The target was the IS66 family insertion sequence element accessory protein TnpB: MEPWIMLFNSFSGLHVYLYRQPTDMRKSFEGLSGIVSSALDANPLSGDVFVFLNKRRDRIKLMLWDRDGFWIFYKRLEKGTFQLPAIDSSMDAVELSYDMLWLMIAGIDSNFIKRRPRYVLKNGTTC

The starting nanobody, numbered sequentially rather than by an antibody scheme, was: QVQLVESGGGLVQPGRSLRLSCAASGYTFSSFGMAWYRQAPGKQRELVASIGRNKPPEYADSVKGRFTISRDNGKNTVYLQMNSLKPEDTAVYYCNVKGFDYWGQGTQVTVSS

Predicted starting complex, target first:
């Protein structure tokens, strides 16, 4: 199984937040937690996934709290850049769907993707 | 699914008060700051007040001393007490998870005689 497929399956039940400001990739646990707590006024221990990109968008870090510690997943592209989804917002952070995170990591242009209709059960549970 | 539901808006006369509420669900409310924004017709949406997890409230200059933001983590609710309302306060008021792209539907506040 591809390592990144295992990683993204672990995220399928979590909120994933993209920090939209360029982030210096020399930042590690304290620096990234500082962005979450200071810039986003959010709890870095919430168990949600926080996503950071550098200015060139060729480096990505994903950080989450897992029970007793932080994980940071770090990828550097040797060619190309990560494409941000087309998000019509001025806020510092946005939620990415699991699908959008997957497309961004896989290098698929999400600007032209159109979601097809899916049946929604009346009991209000949608996966 | 994050939901923010505003309530408490309405038509009031100048000088009166309203209290807005925003019920939040679908995320850990106590882990985030909250904010109120407003948007008058033909204007950009503007910050009215914000309240942090552990930081004191902040207010736009135009509402200082008249509006009070508060939160109740036990009820997953953020409030905006609006006193001494003026016609310039007429707008749609939106609840927001501070710094994040989560918004409610908005509640209309109209201050007119």
């Amino acid at each position: 199984m591809e390592p990144w497929i295992m990683l993204f399956n672990s995220f399928s039940g979590l909120h994933v937040y993209l920090y939209r400001q360029p982030t210096d990739m020399r930042k590690s646990f304290e620096g990234l937690s500082g962005i979450v707590s200071s810039a986003l006024d959010a709890n870095p221990l919430s168990g949600d996934v926080f996503v950071f990109l550098n200015k060139r968008r060729d480096r990505i870090k994903l950080m989450l709290w897992d029970r007793d510690g932080f994980w940071i997943f770090y990828k550097r592209l040797e060619k190309g850049t990560f494409q941000l989804p087309a998000i019509d917002s001025s806020m510092d952070a946005v939620e990415l769907s699991y699908d959008m995170l997957w497309l961004m990591i896989a290098g698929i242009d999400s600007n032209f993707i159109k979601r097809r209709p899916r049946y929604v059960l009346k009991n209000g549970t949608t996966c | 699914q994050v939901q923010l539901v505003e309530s408490g808006g309405g038509l009031v006369q100048p000088g009166r008060s309203l209290r807005l509420s925003c019920a939040a669900s679908g995320y850990t409310f106590s882990s985030f700051g909250m904010a109120w924004y407003r948007q008058a017709p033909g204007k950009q949406r503007e910050l009215v007040a914000s309240i942090g997890r552990n930081k004191p409230p902040e207010y736009a200059d135009s509402v200082k001393g008249r509006f009070t933001i508060s939160r109740d983590n036990g009820k997953n609710t953020v409030y905006l007490q609006m006193n001494s309302l003026k016609p310039e306060d007429t707008a749609v008021y939106y609840c927001n998870v501070k710094g994040f792209d989560y918004w409610g539907q908005g509640t209309q506040v109209t201050v007119s005689s």

Every structure and every change in binding described here came from prediction, not experiment.

## Step 1: G26S

G26, in the nanobody's CDR1, made a backbone hydrogen bond to target H15. Serine in its place underperformed in silico, and the starting design remained the baseline. The variant could not be placed reliably on the target. Glycine can adopt backbone angles that other residues resist, and the loop may have needed that freedom.

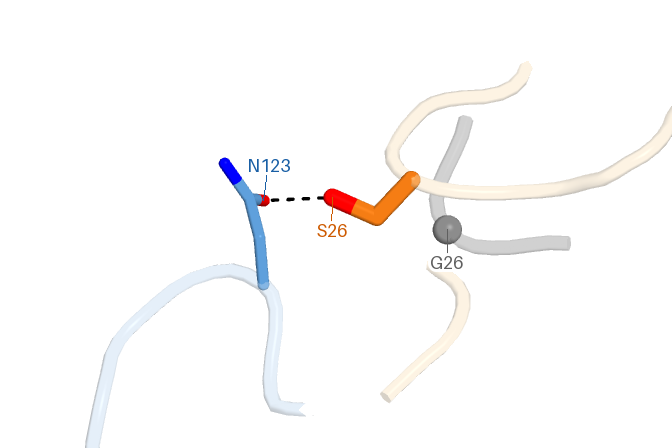
G26S near target N123, with the old side chain gray, the new one orange and target residues blue. Each close-up shows one of several predicted models, with close polar atoms joined by dashes; the text counts only contacts that most of the models share.

## Step 2: K98Y

K98 in CDR3 lay against target D41 and formed a salt bridge with it. The mutation to tyrosine was predicted to improve binding and joined the baseline. Y98 still touched D41, without the charge pairing. An exposed salt bridge often gains little once the cost of displacing water is paid, so a broad, fairly rigid ring may have been the better neighbor.

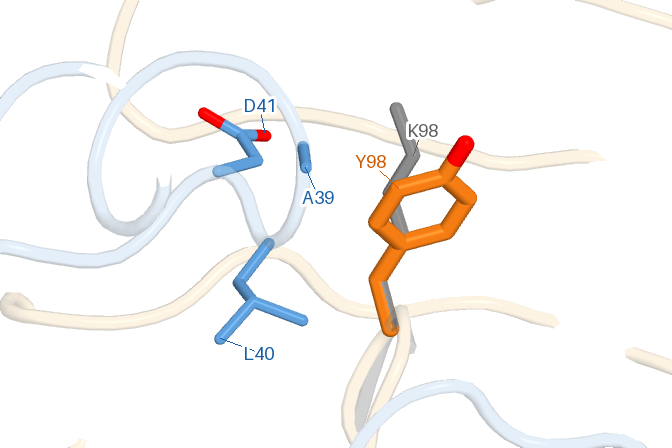
K98Y beside target A39, L40 and D41.

## Step 3: F100L

F100 in CDR3 nestled among target Y17, L40, A42 and A93. With leucine there, predicted affinity was far lower. L100 reached only Y17 and A93, while the adjacent binder residue D101 lost its contacts with target M91 and V94 and its backbone bond to A93. The smaller side chain probably underfilled this hydrophobic pocket and unsettled the loop.

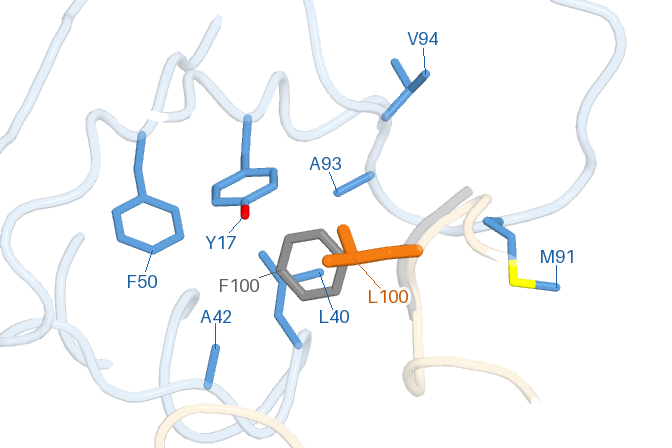
F100L among target Y17, L40, A42, F50, M91, A93 and V94.

## Step 4: F32W

F32 in CDR1 rested on target Y17 and A42, two of the residues also touched by the binder's F100. The tryptophan variant underperformed badly in silico, and no dependable binding pose emerged. Tryptophan is aromatic too, but its double ring may have been too large for this shared space.

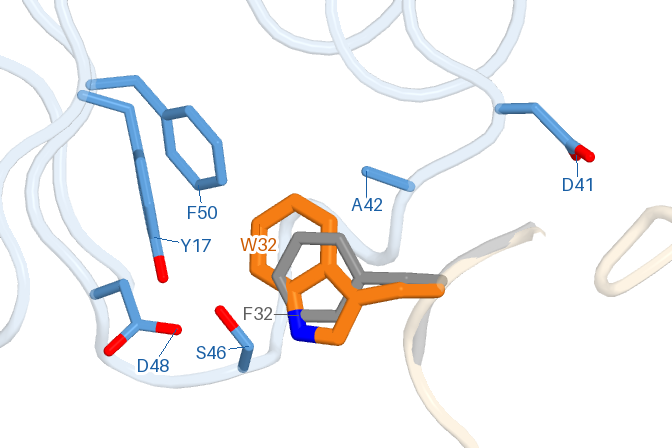
F32W with target Y17, D41, A42, S46, D48 and F50.

## Step 5: G99D

G99 in CDR3 made backbone-to-backbone hydrogen bonds with target D92 and A93. Aspartate was predicted to impair binding severely. The modelled complex was too uncertain to read, but a negative charge so near the target's D92 would plausibly have been repelled.

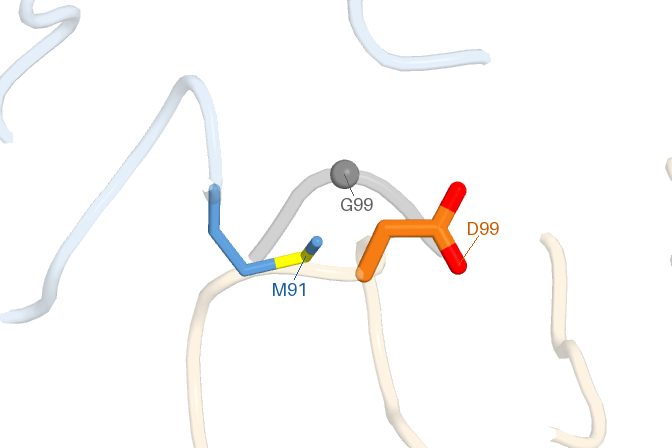
G99D, with the variant laid onto the earlier design's pose near target M91.

## Step 6: G99K

The same glycine, with its backbone bonds to target D92 and A93, next became lysine. This variant outperformed the baseline in silico and replaced it. K99 kept both backbone bonds, lay against target L40 and formed a salt bridge with D92, although the binder's Y98 lost touch with target D41. Lysine's hydrocarbon stem suits a leucine, and its positive tip suits an aspartate. Together with G99D, this suggested that there was room for a side chain and that its charge mattered.

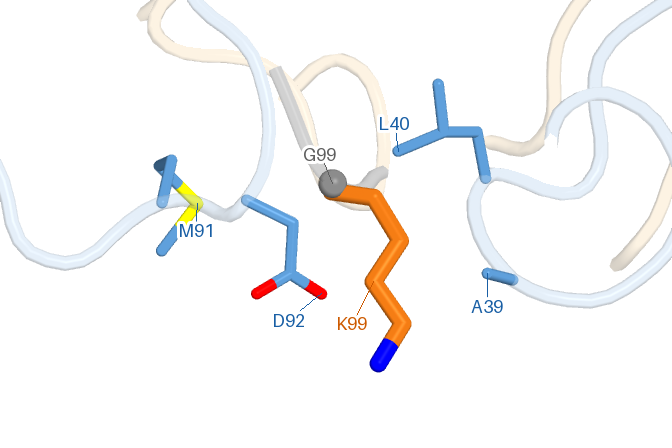
G99K among target A39, L40, M91 and D92.

## Step 7: G52P

G52 in CDR2 only grazed target D41. Proline left predicted affinity essentially unchanged and was not kept. P52 was just as marginal a contact, though the binder's G33 and R53 gained backbone hydrogen bonds to D41, and R53 also leaned against it. The loop apparently tolerated a stiffer residue, but the extra contacts brought no net benefit.

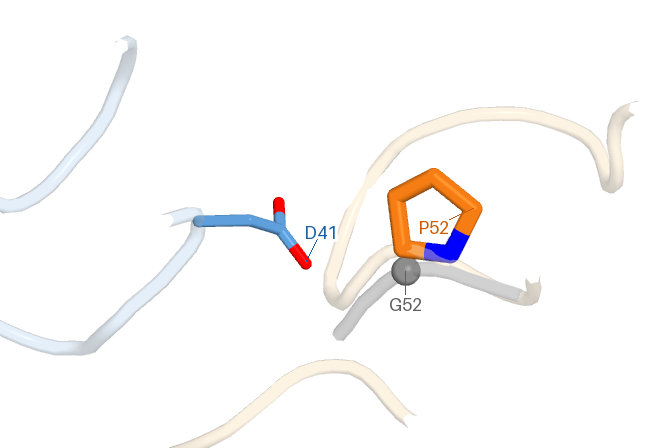
G52P next to target D41.

## Step 8: F100N

This step put asparagine in place of the ring that sat among target Y17, L40, A42 and A93. Predicted affinity fell sharply, and the nanobody had no convincing position on the target. A short, polar amide was probably a poor match for a pocket lined largely with nonpolar groups.

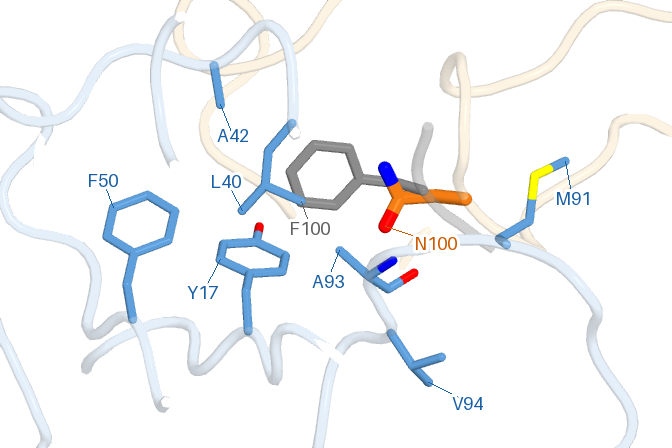
F100N surrounded by target Y17, L40, A42, F50, M91, A93 and V94.

## Step 9: Y102G

Y102, at the end of CDR3, touched target Y17 and E95 and hydrogen-bonded to the latter. The glycine variant performed about as well in silico, so the baseline stood.

G102 made no lasting contact, and the interface shifted around it. The binder's V2 gained a backbone hydrogen bond to target E95, F100 reached target V94, and D101 reached target I87. Meanwhile, K99 lost its hold on target L40 and its salt bridge, and F100 left target A42. These changes may have offset one another, leaving the tyrosine dispensable.

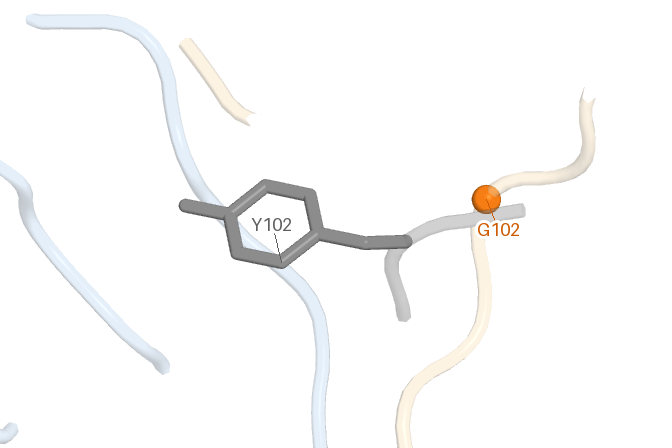
Y102G, with the old binder laid onto the new pose and no target residue close enough to draw.

## Step 10: F100Y

Tyrosine added just a hydroxyl to F100, the ring contacting target Y17, L40, A42 and A93. The mutation was predicted to impair binding greatly. Y100 kept three of those neighbors but lost A42, and a new hydrogen bond from the binder's K55 to the backbone of target S38 did not compensate. The pocket probably lacked either the room or a polar partner for the hydroxyl.

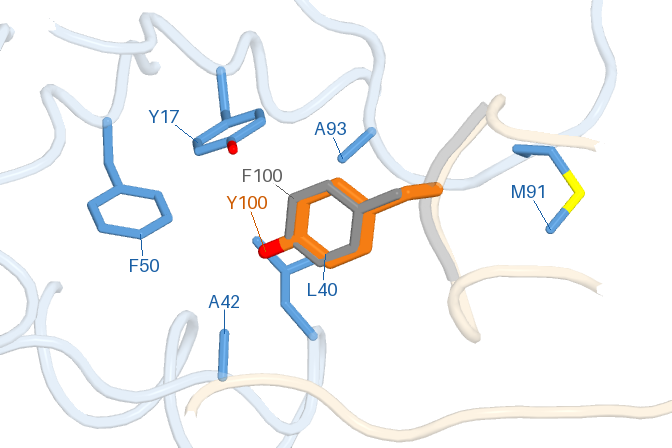
F100Y within target Y17, L40, A42, F50, M91 and A93.

## Step 11: Y102L

Leucine was the next substitute for Y102, which lay against target Y17 and hydrogen-bonded to target E95. Predicted affinity rose, and the mutation was carried forward. Yet L102 only brushed those two residues, so the contacts did not explain the gain. A medium-sized nonpolar side chain may simply have suited the nanobody's own loop.

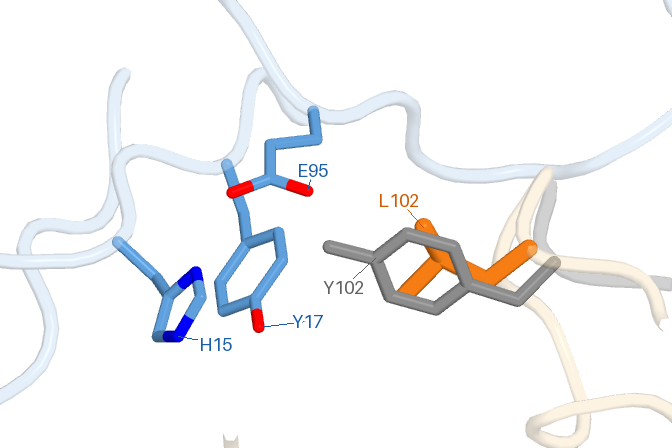
Y102L near target H15, Y17 and E95.

## Step 12: S31T

S31 in CDR1 shared a backbone-to-backbone hydrogen bond with target N43. Threonine, larger by one methyl group, underperformed the baseline in silico. T31 preserved the bond and added contact with target N43 and S46. Its branched side chain may have crowded this polar loop or restricted the binder's backbone.

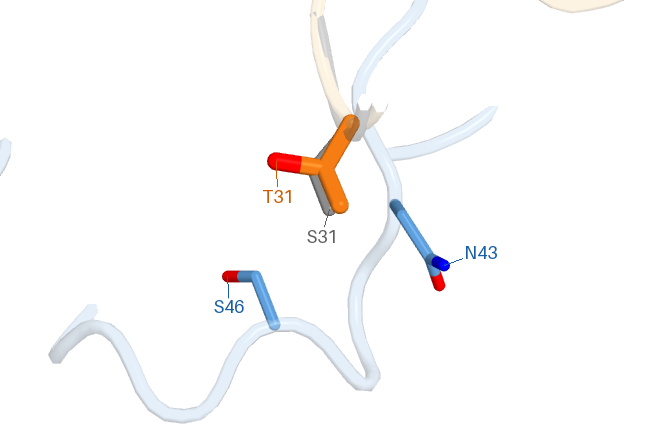
S31T alongside target N43 and S46.

## Step 13: F100G

Glycine removed the whole F100 side chain from between target Y17, L40, A42 and A93. The result was a far lower predicted affinity, with no trustworthy pose. Emptying the pocket and making CDR3 more flexible probably both contributed, consistent with the ring acting as an anchor.

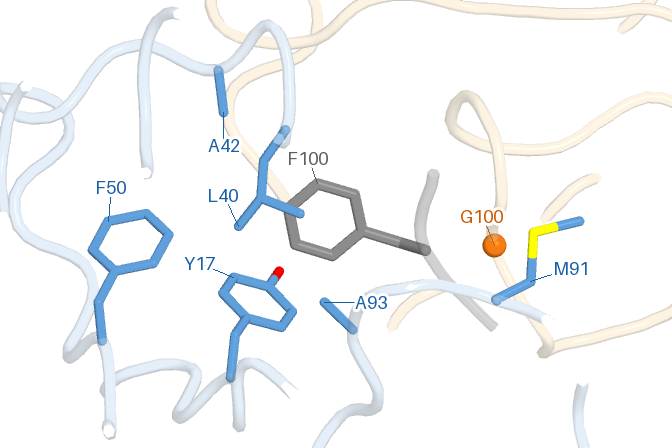
F100G laid onto the earlier design's pose, with target Y17, L40, A42, F50, M91 and A93.

## Step 14: L102R

The baseline's L102 made only glancing contact with target Y17 and E95. Arginine was predicted to impair binding, and leucine stayed. R102 nonetheless hydrogen-bonded to Y17 and formed a salt bridge with E95. The binder's S31, R53 and K55 also gained hydrogen bonds, to target N43, D41 and S38 respectively. These contacts did not account for the decline, though immobilizing a long, charged side chain and stripping its water may have cost more than it returned.

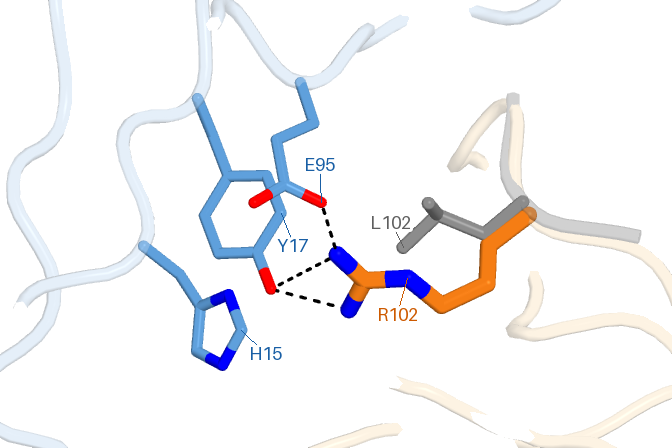
L102R beside target H15, Y17 and E95.

## Step 15: G52A

Alanine added a methyl group to G52, on the fringe of target D41. The variant was on a par with the baseline in silico and was not adopted. A52 scarcely reached D41 either. As with proline, the position seemed to accept a small side chain without profiting from it.

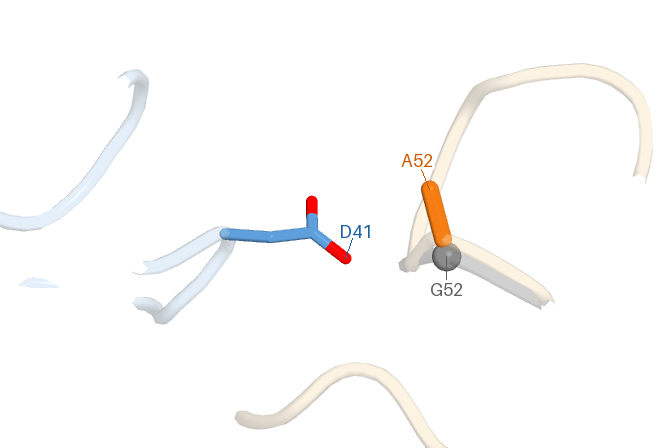
G52A close to target D41.

## Step 16: D101A

D101 in CDR3 hydrogen-bonded to target S89, touched S89, M91 and V94, and paired its backbone with that of target A93. Trimming it to alanine had little effect on predicted binding, and the aspartate was retained. A101 lost S89 but kept the rest. The backbone pairing and nonpolar contacts thus appeared to matter more than the carboxylate.

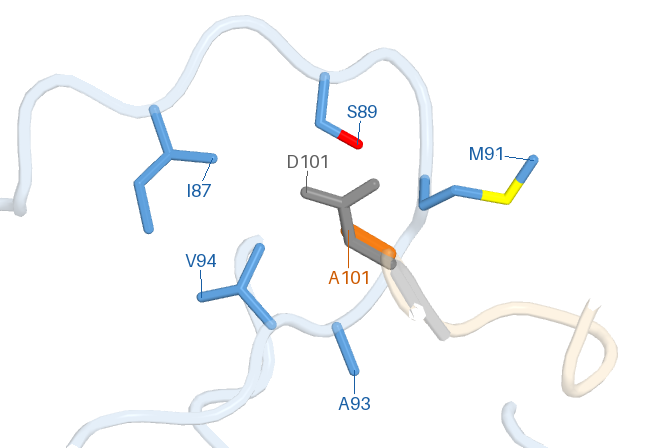
D101A with target I87, S89, M91, A93 and V94.

## Step 17: G33H

G33 in CDR1 made a backbone-to-backbone hydrogen bond with target D41. With histidine there, the design underperformed by a wide margin in silico. H33 kept that bond, added another and pressed against D41. The binder's R53 also engaged D41, including through a salt bridge, while K99 lost its salt bridge to target D92. A bulky ring at such a close backbone approach may have strained the surrounding fit.

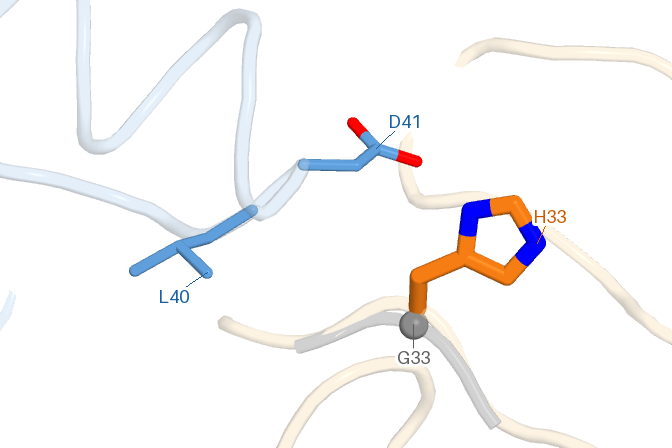
G33H next to target L40 and D41.

## Step 18: R53T

R53 in CDR2 lay along target A42 and N43 and hydrogen-bonded to the A42 backbone. Predicted affinity held steady with threonine, and the baseline was unchanged. T53 gave up those contacts and only skimmed target D41, which suggested that the arginine contributed little overall.

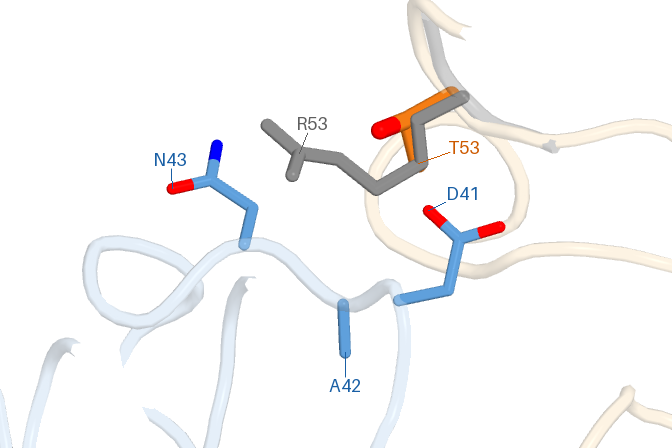
R53T near target D41, A42 and N43.

## Step 19: R53N

Asparagine was also tried in place of R53 and its contacts with target A42 and N43. It was predicted to leave binding much the same, so arginine remained. N53 made a backbone hydrogen bond to target D41, and the binder's K55 bonded to the backbone of target S38. This edge of the interface seemed to allow several roughly equivalent polar arrangements.

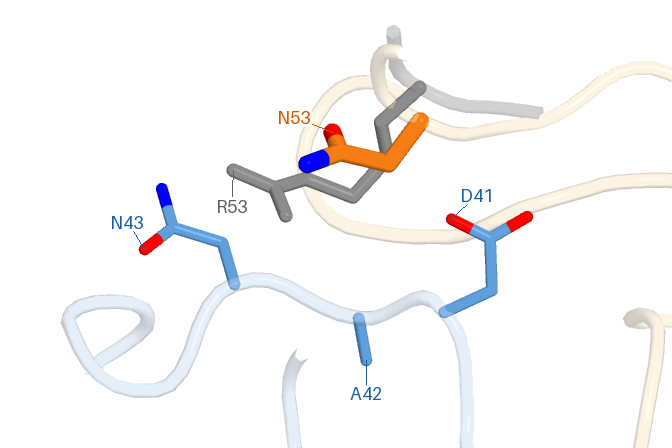
R53N with target D41, A42 and N43.

## What this target wants

The best design combined K98Y, G99K and Y102L. It had a confidently modelled interface and far outperformed the starting nanobody in silico.

Its sequence was: QVQLVESGGGLVQPGRSLRLSCAASGYTFSSFGMAWYRQAPGKQRELVASIGRNKPPEYADSVKGRFTISRDNGKNTVYLQMNSLKPEDTAVYYCNVYKFDLWGQGTQVTVSS

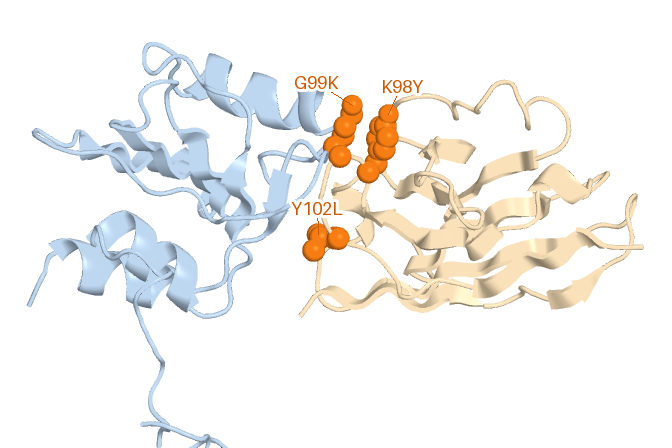
The final complex, with the target pale blue, the binder pale orange and the side chains that differ from the start as orange spheres.

The predictions favored an aromatic core held by backbone hydrogen bonds. The binder's F100 filled the pocket formed by target Y17, L40, A42 and A93, where smaller, polar and hydroxyl-bearing replacements all fared far worse. Next to it, position 32 preferred phenylalanine to tryptophan. The backbones of binder residues 31 and 33 paired with target N43 and D41, and those of 99 and 101 with target D92 and A93.

Around that core, the predictions favored lysine at binder position 99, near target L40 and D92, along with tyrosine at 98 and leucine at 102. Positions 52, 53 and 101 tolerated the substitutions tried. They argued against enlarging G26, S31 or G33, and against aspartate at 99 or arginine at 102. Extra hydrogen bonds and salt bridges were a poor guide on their own: this target appeared to reward a snug nonpolar fit and uncrowded backbone pairing.